Designing a minibinder against virB7

The target is the type IV secretion system putative lipoprotein virB7.

Target sequence: MKRIILLLFALLLVTSCSKKEEKFEAFGAEAFAFDIGDGTAEVNATVRVKGFTQTEKDNIYKAAVAYEVDLVKPDSTIRKSVFKFIQKDEKNEPINDVALDTQFSLDSTYKAGTYTLIYRIADKNSDNTLETKVNFDLEW

Starting binder sequence: QQSFYLFSQDELREMRQVAEDAVALVLAENGDGFSEKEKRRLRQTVYRVVYLAFRRLVQERRAAQ

Predicted complex (target, then binder):
Amino acid sequence: MKRIILLLFALLLVTSCSKKEEKFEAFGAEAFAFDIGDGTAEVNATVRVKGFTQTEKDNIYKAAVAYEVDLVKPDSTIRKSVFKFIQKDEKNEPINDVALDTQFSLDSTYKAGTYTLIYRIADKNSDNTLETKVNFDLEW
Amino acid sequence: QQSFYLFSQDELREMRQVAEDAVALVLAENGDGFSEKEKRRLRQTVYRVVYLAFRRLVQERRAAQ
Repeated sequence: MKRIILLLFALLLVTSCSKKEEKFEAFGAEAFAFDIGDGTAEVNATVRVKGFTQTEKDNIYKAAVAYEVDLVKPDSTIRKSVFKFIQKDEKNEPINDVALDTQFSLDSTYKAGTYTLIYRIADKNSDNTLETKVNFDLEW
Repeated sequence: QQSFYLFSQDELREMRQVAEDAVALVLAENGDGFSEKEKRRLRQTVYRVVYLAFRRLVQERRAAQ
């Protein structure tokens, strides 16, 4: 009786472990620019990532994802590193995805037009990296 | 003390969550007829309104310190 329960428990553990194979990829990219009325525009953006390596100890799951954001202007010139952060998430259950929330300001010298954010993303718990882009329009 | 970034990352996450909740409510009641362009415009408008509200609250809090 108890040996059958142990076998069933072991099978559950094996199936649980085998479900961790995911590609490191980005999704849900979105960016907005708002004229906030003081001569500046605020850029608010996000990208979500999944398939990062996470550590587990005593049912505490930890993820660490570094990102650095470059701005491509309408004339194709690049302003590097407008935002940089390491997002660290911690949960009492497996972490499905991590949000890379982003903010920075543009002053009135920035022309109206279409801008591109380039996210350079690194999983701090593996050697995996990725790059993704999202556009926004600036209007004054 | 002013910084280049208005919000902490926790404040930014909270602001975005409020905006997402508001978008979800509007779409649940009215979203069947919205084009993708209209949905994007709705999202941008809601995020702007929520951003401005949070900006005011944070600025008032800092001025009171």

Every structure here is a computed model, and every statement about binding is a prediction drawn from the modeled interface, not a measurement.

1. What does F7W + R48K do to the starting binder? The pair is predicted to impair binding greatly. In the binder's opening loop, W7 rests against target Q103 but lacks the backbone hydrogen bond F7 makes there. In helix 2, K48 keeps contact with target F34 but loses a hydrogen bond to the target's D35 backbone. Either loss could matter. The starting binder remains the working design.

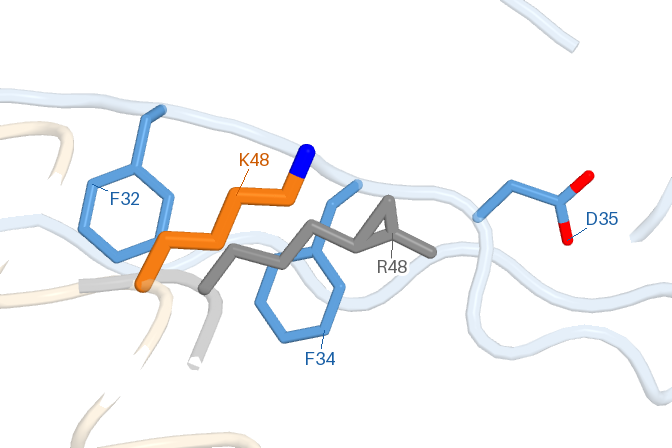
R48K beside target F32, F34 and D35, with the old side chain gray, the new one orange and target residues blue. The close-ups each come from a single predicted structure, whose polar contacts are dashed; the description keeps to bonds found in a majority of the models.

2. How does Y5W + F7Y + Q9M + L12V fare? It is predicted to destabilize the complex severely and is dropped. W5 keeps only target F83, while the shorter V12 loses target T102. In helix 1, M9 cannot replace glutamine's hydrogen bonds to target Y67 and the D101 backbone. A new bond from Y7 to target E42 apparently cannot compensate.

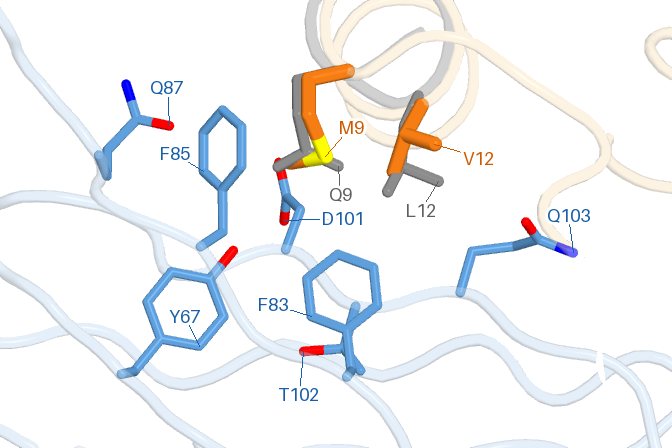
Q9M and L12V among target Y67, F83, F85, D101, T102 and Q103.

3. What about larger aromatic side chains, L12Y + Y47W? These are predicted to impair binding, so the working design stands. Y12 leaves target D101 and T102 for N44, which W47 also reaches from helix 2. Binder R16 loses its hydrogen bond to that asparagine, and binder Y5 loses target V82 and F104. Tyrosine may be too bulky for leucine's place, though neither change is isolated.

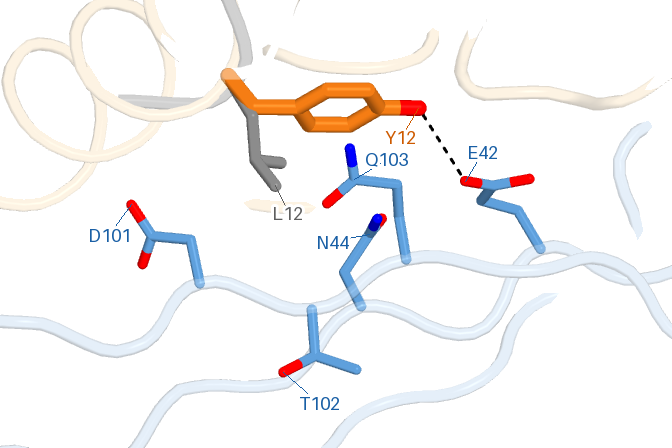
L12Y with target N44, D101, T102 and Q103.

4. What follows from Y5E + Q9E + R13A + R40D? Binding is predicted to be greatly impaired, and the design is discarded. No reliable bound arrangement emerges, so only the old contacts offer clues. The changes remove the Y5 ring from target F83 and F104, end the R13 salt bridge to target D89, and make Q9 acidic near target D101. So much added negative charge plausibly suits this acidic surface poorly.

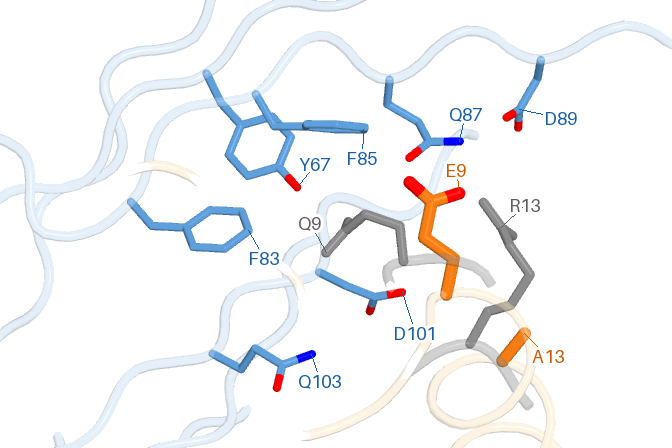
Q9E and R13A with target Y67, F85, D89 and D101.

5. How does the complex respond to V23I + R40Y + Y47W + R48K? The combination is predicted to stabilize it and becomes the working design. Where R40 only grazes the target, Y40 lies against target F32 and hydrogen-bonds to the A31 backbone. W47 covers target F32 and N44, K48 preserves arginine's contacts, and I23 has no lasting partner. Better aromatic packing is a plausible cause. Y47W and R48K both appear in earlier losing designs, so a group's outcome need not apply to each member.

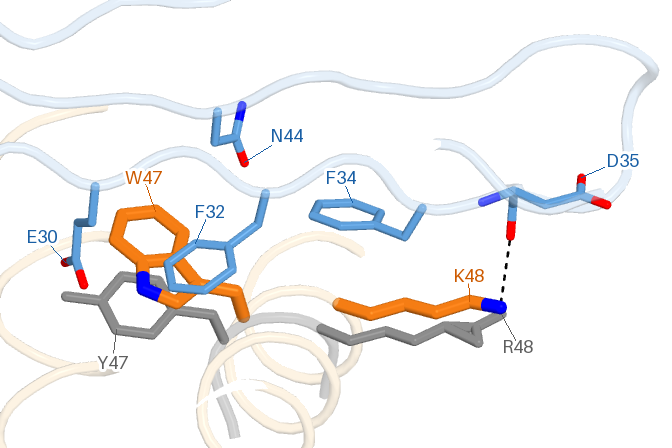
Y47W and R48K alongside target F32, F34, D35 and N44.

6. What happens with two isoleucines, M15I + R43I? They are predicted to impair binding and are not kept. I43 still touches target F32 but cannot form arginine's salt bridge to target E30. Binder position 15 contributes little contact before or after, making the lost charge pair the likelier explanation.

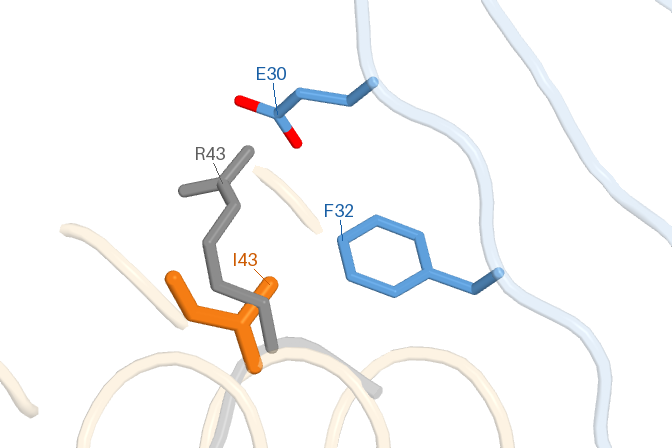
R43I next to target E30 and F32.

7. What comes of changing helix 1 with L12M + R13Y + R16H + E20S? The complex is predicted to be strongly destabilized, and the working design is retained. M12 and Y13 add packing, but H16 offers hydrogen bonds in place of arginine's salt bridge to target D101. Binder F7 also loses its backbone bond to target Q103. The new contacts seem to be worth less than those they displace.

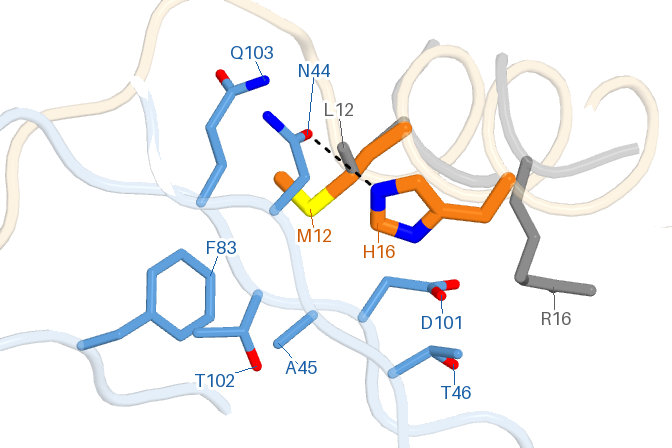
R16H and L12M with target N44, T46, F83 and D101.

8. Where does F7E + E20F lead? It is predicted to impair binding and is set aside. E7 gives up both the packing and the backbone bond to target Q103. F20 removes a negative charge near target E30 but finds no steady contact. Binder L12 also slips from target D101 and T102, suggesting that the disturbance extends beyond the loop.

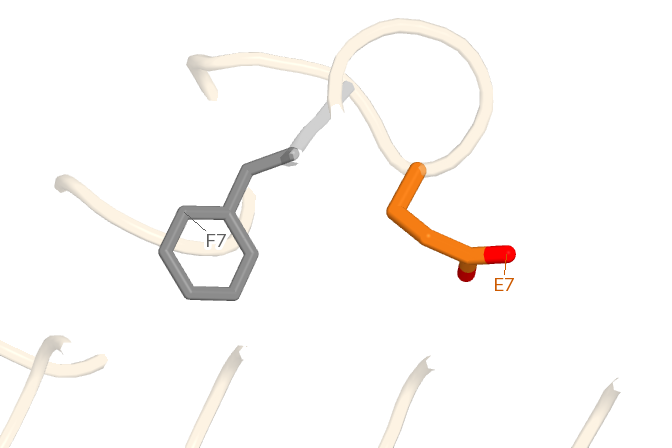
F7E, with the old binder laid onto the new pose and no target residue near enough to draw.

9. What is the effect of L25E + Y51M? The pair is predicted to improve binding, and both changes enter the working design. In helix 2, M51 meets target F34, I36 and E42, just as tyrosine does, while binder position 25 stays off the interface. Elsewhere, binder L6 gains contact with target E42 and a backbone bond to target Q103. Flexible methionine may let the binder settle better, but the contacts do not reveal which change is responsible.

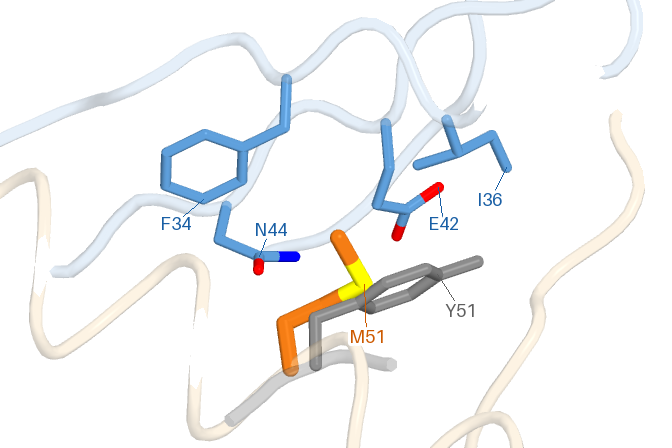
Y51M against target F34, I36, E42 and N44.

10. How does Q1N + F7M + K48E + R55Q compare? It is predicted to destabilize the complex, so none of it carries forward. M7 preserves the contacts with target Q103, E48 still meets target F34, and binder position 1 is peripheral. Q55, however, loses target I36 and the salt bridge to D38, and binder Y5 sheds much of its hold. Reduced positive charge near the target's D35 and D38 may contribute.

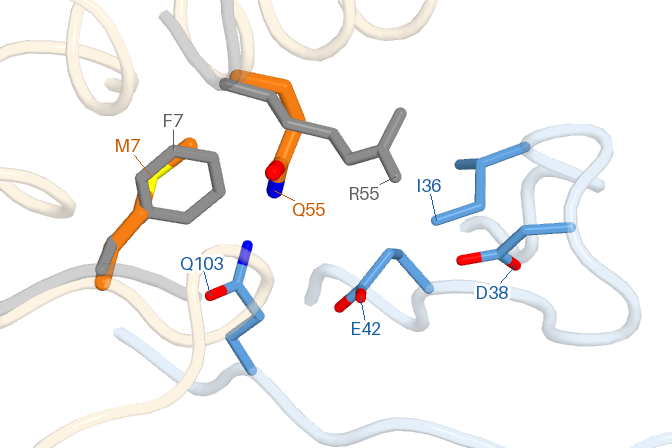
F7M and R55Q with target I36, D38, E42 and Q103.

11. What if the binder takes L12K + M15F + R16Q + Y40M? This is predicted to impair binding severely, and the design is rejected. Its placement on the target is too uncertain to show new contacts. The changes put a charge at the L12 packing site, remove the R16 charge that pairs with target D101, and take the Y40 ring from target F32. Any of these could be costly.

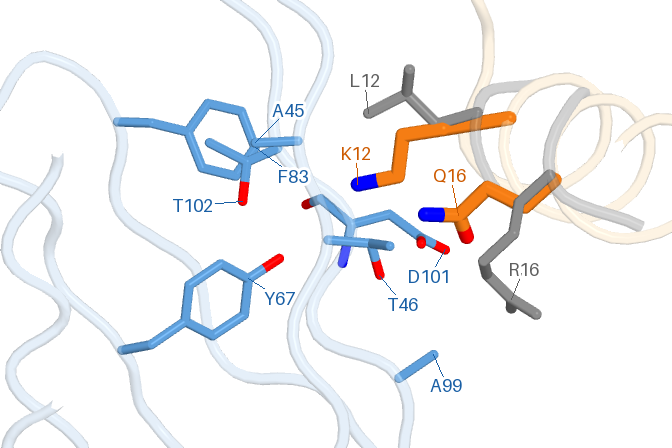
L12K and R16Q, overlaid on the earlier design's pose, near target T46, A99, D101 and T102.

12. What does L12A + K48I bring? Strong destabilization of the complex is predicted, leaving the working design as it is. Alanine scarcely reaches the stretch of target strand from D101 to Q103 that leucine covers. I48 keeps target F34 but carries no charge, and binder Y5 loses its bond to target V82. A gap at binder position 12 is the most direct explanation, though I48 may share the blame.

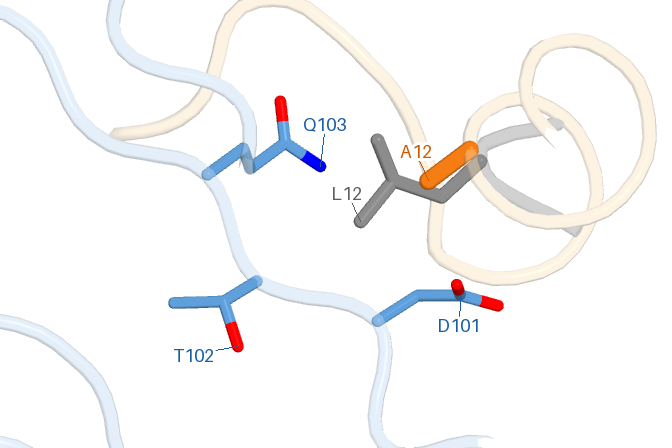
L12A facing target D101, T102 and Q103.

13. How does E20Q + K48D turn out? It is predicted to impair binding greatly and is abandoned. Q20 trades a salt bridge with the target's R48 for a hydrogen bond to target E30. The binder's D48 still touches target F34 but brings negative charge toward target D35. Poorer charge matching may explain the result, along with binder Y5 losing target V82, Q103 and F104.

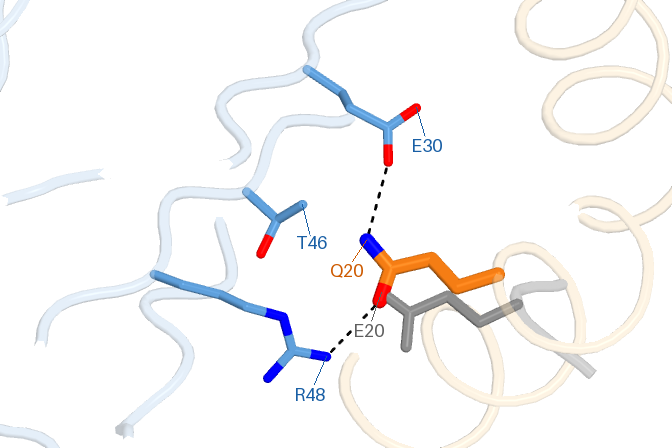
E20Q near target E30, T46 and R48.

14. What results from A22I + R43K? Predicted binding is essentially unchanged, and the working design stays. K43 maintains the salt bridge to target E30 and lies against target F32, while binder position 22 makes no steady contact either way. Lysine appears able to stand in for arginine here.

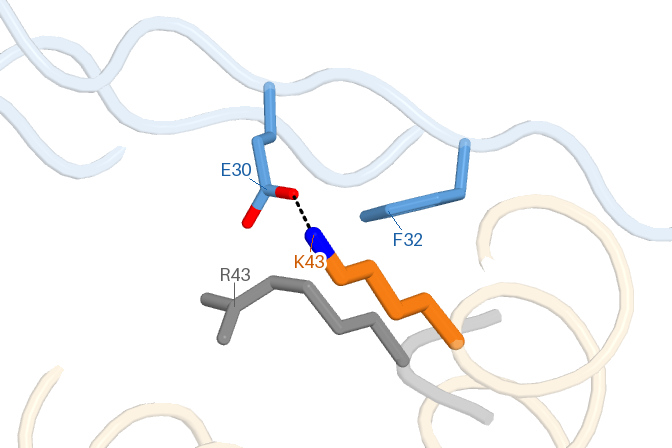
R43K beside target E30 and F32.

15. What about M15P + R16L + L52A + R55Q? The set is predicted to destabilize the complex severely and is not adopted. The model yields no dependable pose. The changes remove the binder's salt bridges to target D101 and D38 and shorten a side chain near target I36. Proline may also distort helix 1, but these effects cannot be separated.

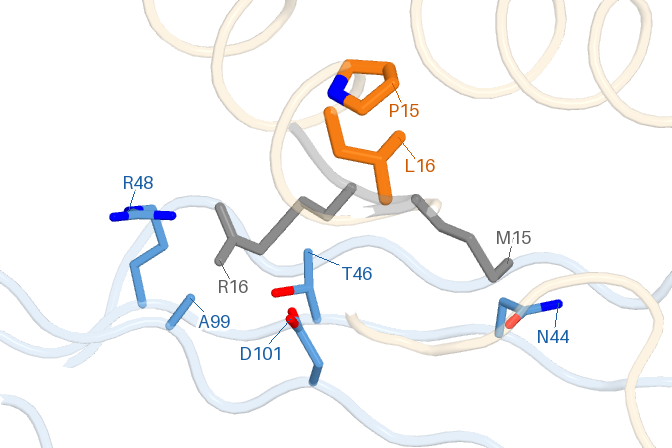
R16L and M15P with target N44, T46, A99 and D101.

16. What does R43K + Q44R do? It is predicted to leave the complex about as stable as before, and neither change is kept. K43 again pairs with target E30. R44 retains target F32 and adds F34 and a salt bridge to target E139. Losses elsewhere, including the bridge from binder R55 to target D38, may cancel those gains.

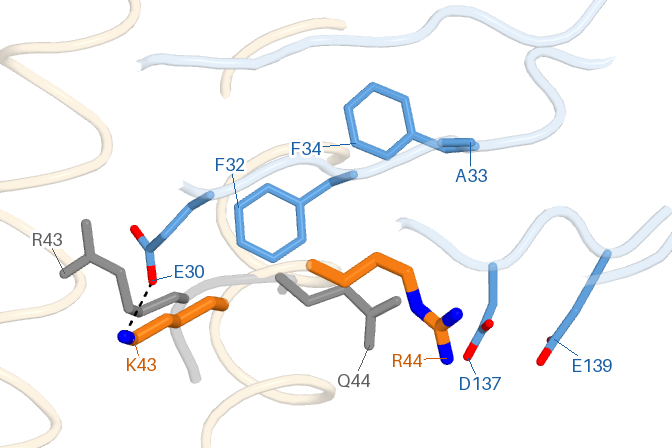
Q44R and R43K among target E30, F32, F34 and E139.

The best overall is design 9, which carries V23I + L25E + R40Y + Y47W + R48K + Y51M and is predicted to bind far better than the starting binder.

Final sequence: QQSFYLFSQDELREMRQVAEDAIAEVLAENGDGFSEKEKYRLRQTVWKVVMLAFRRLVQERRAAQ

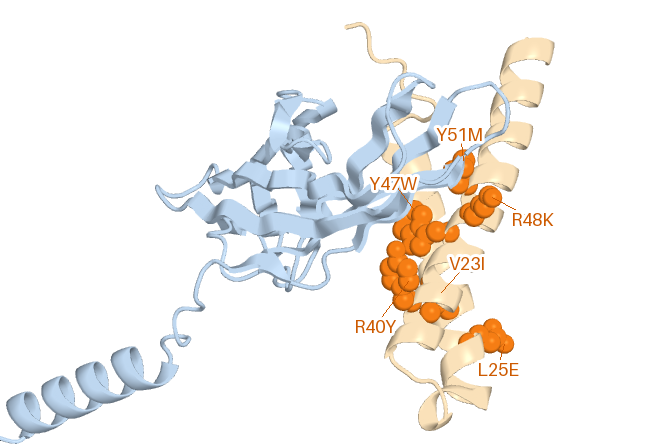
The final complex, with the target pale blue, the binder pale orange and side chains that differ from the start as orange spheres.

What does this target want from a binder? The predictions favor aromatic and hydrophobic side chains along helix 2, with Y40, W47 and M51 covering target F32, F34 and I36. They also favor an anchored opening loop, where Y5 lies on target F83 and F104 and the backbones of L6 and F7 bond to target Q103. In helix 1, the preference is for polar Q9 bonding to target Y67 and for leucine at position 12.

Around that packing, the predictions favor matched charges: binder R16 with target D101, binder E20 with target R48, arginine or lysine at binder position 43 with target E30, and binder R55 with target D38. A positive side chain is also preferred at binder position 48. They disfavor designs that remove these charges, put acids at binder positions 5, 7, 9 or 48, replace L12 or loosen Y5. Because every design combines changes, each preference for an individual residue remains an inference.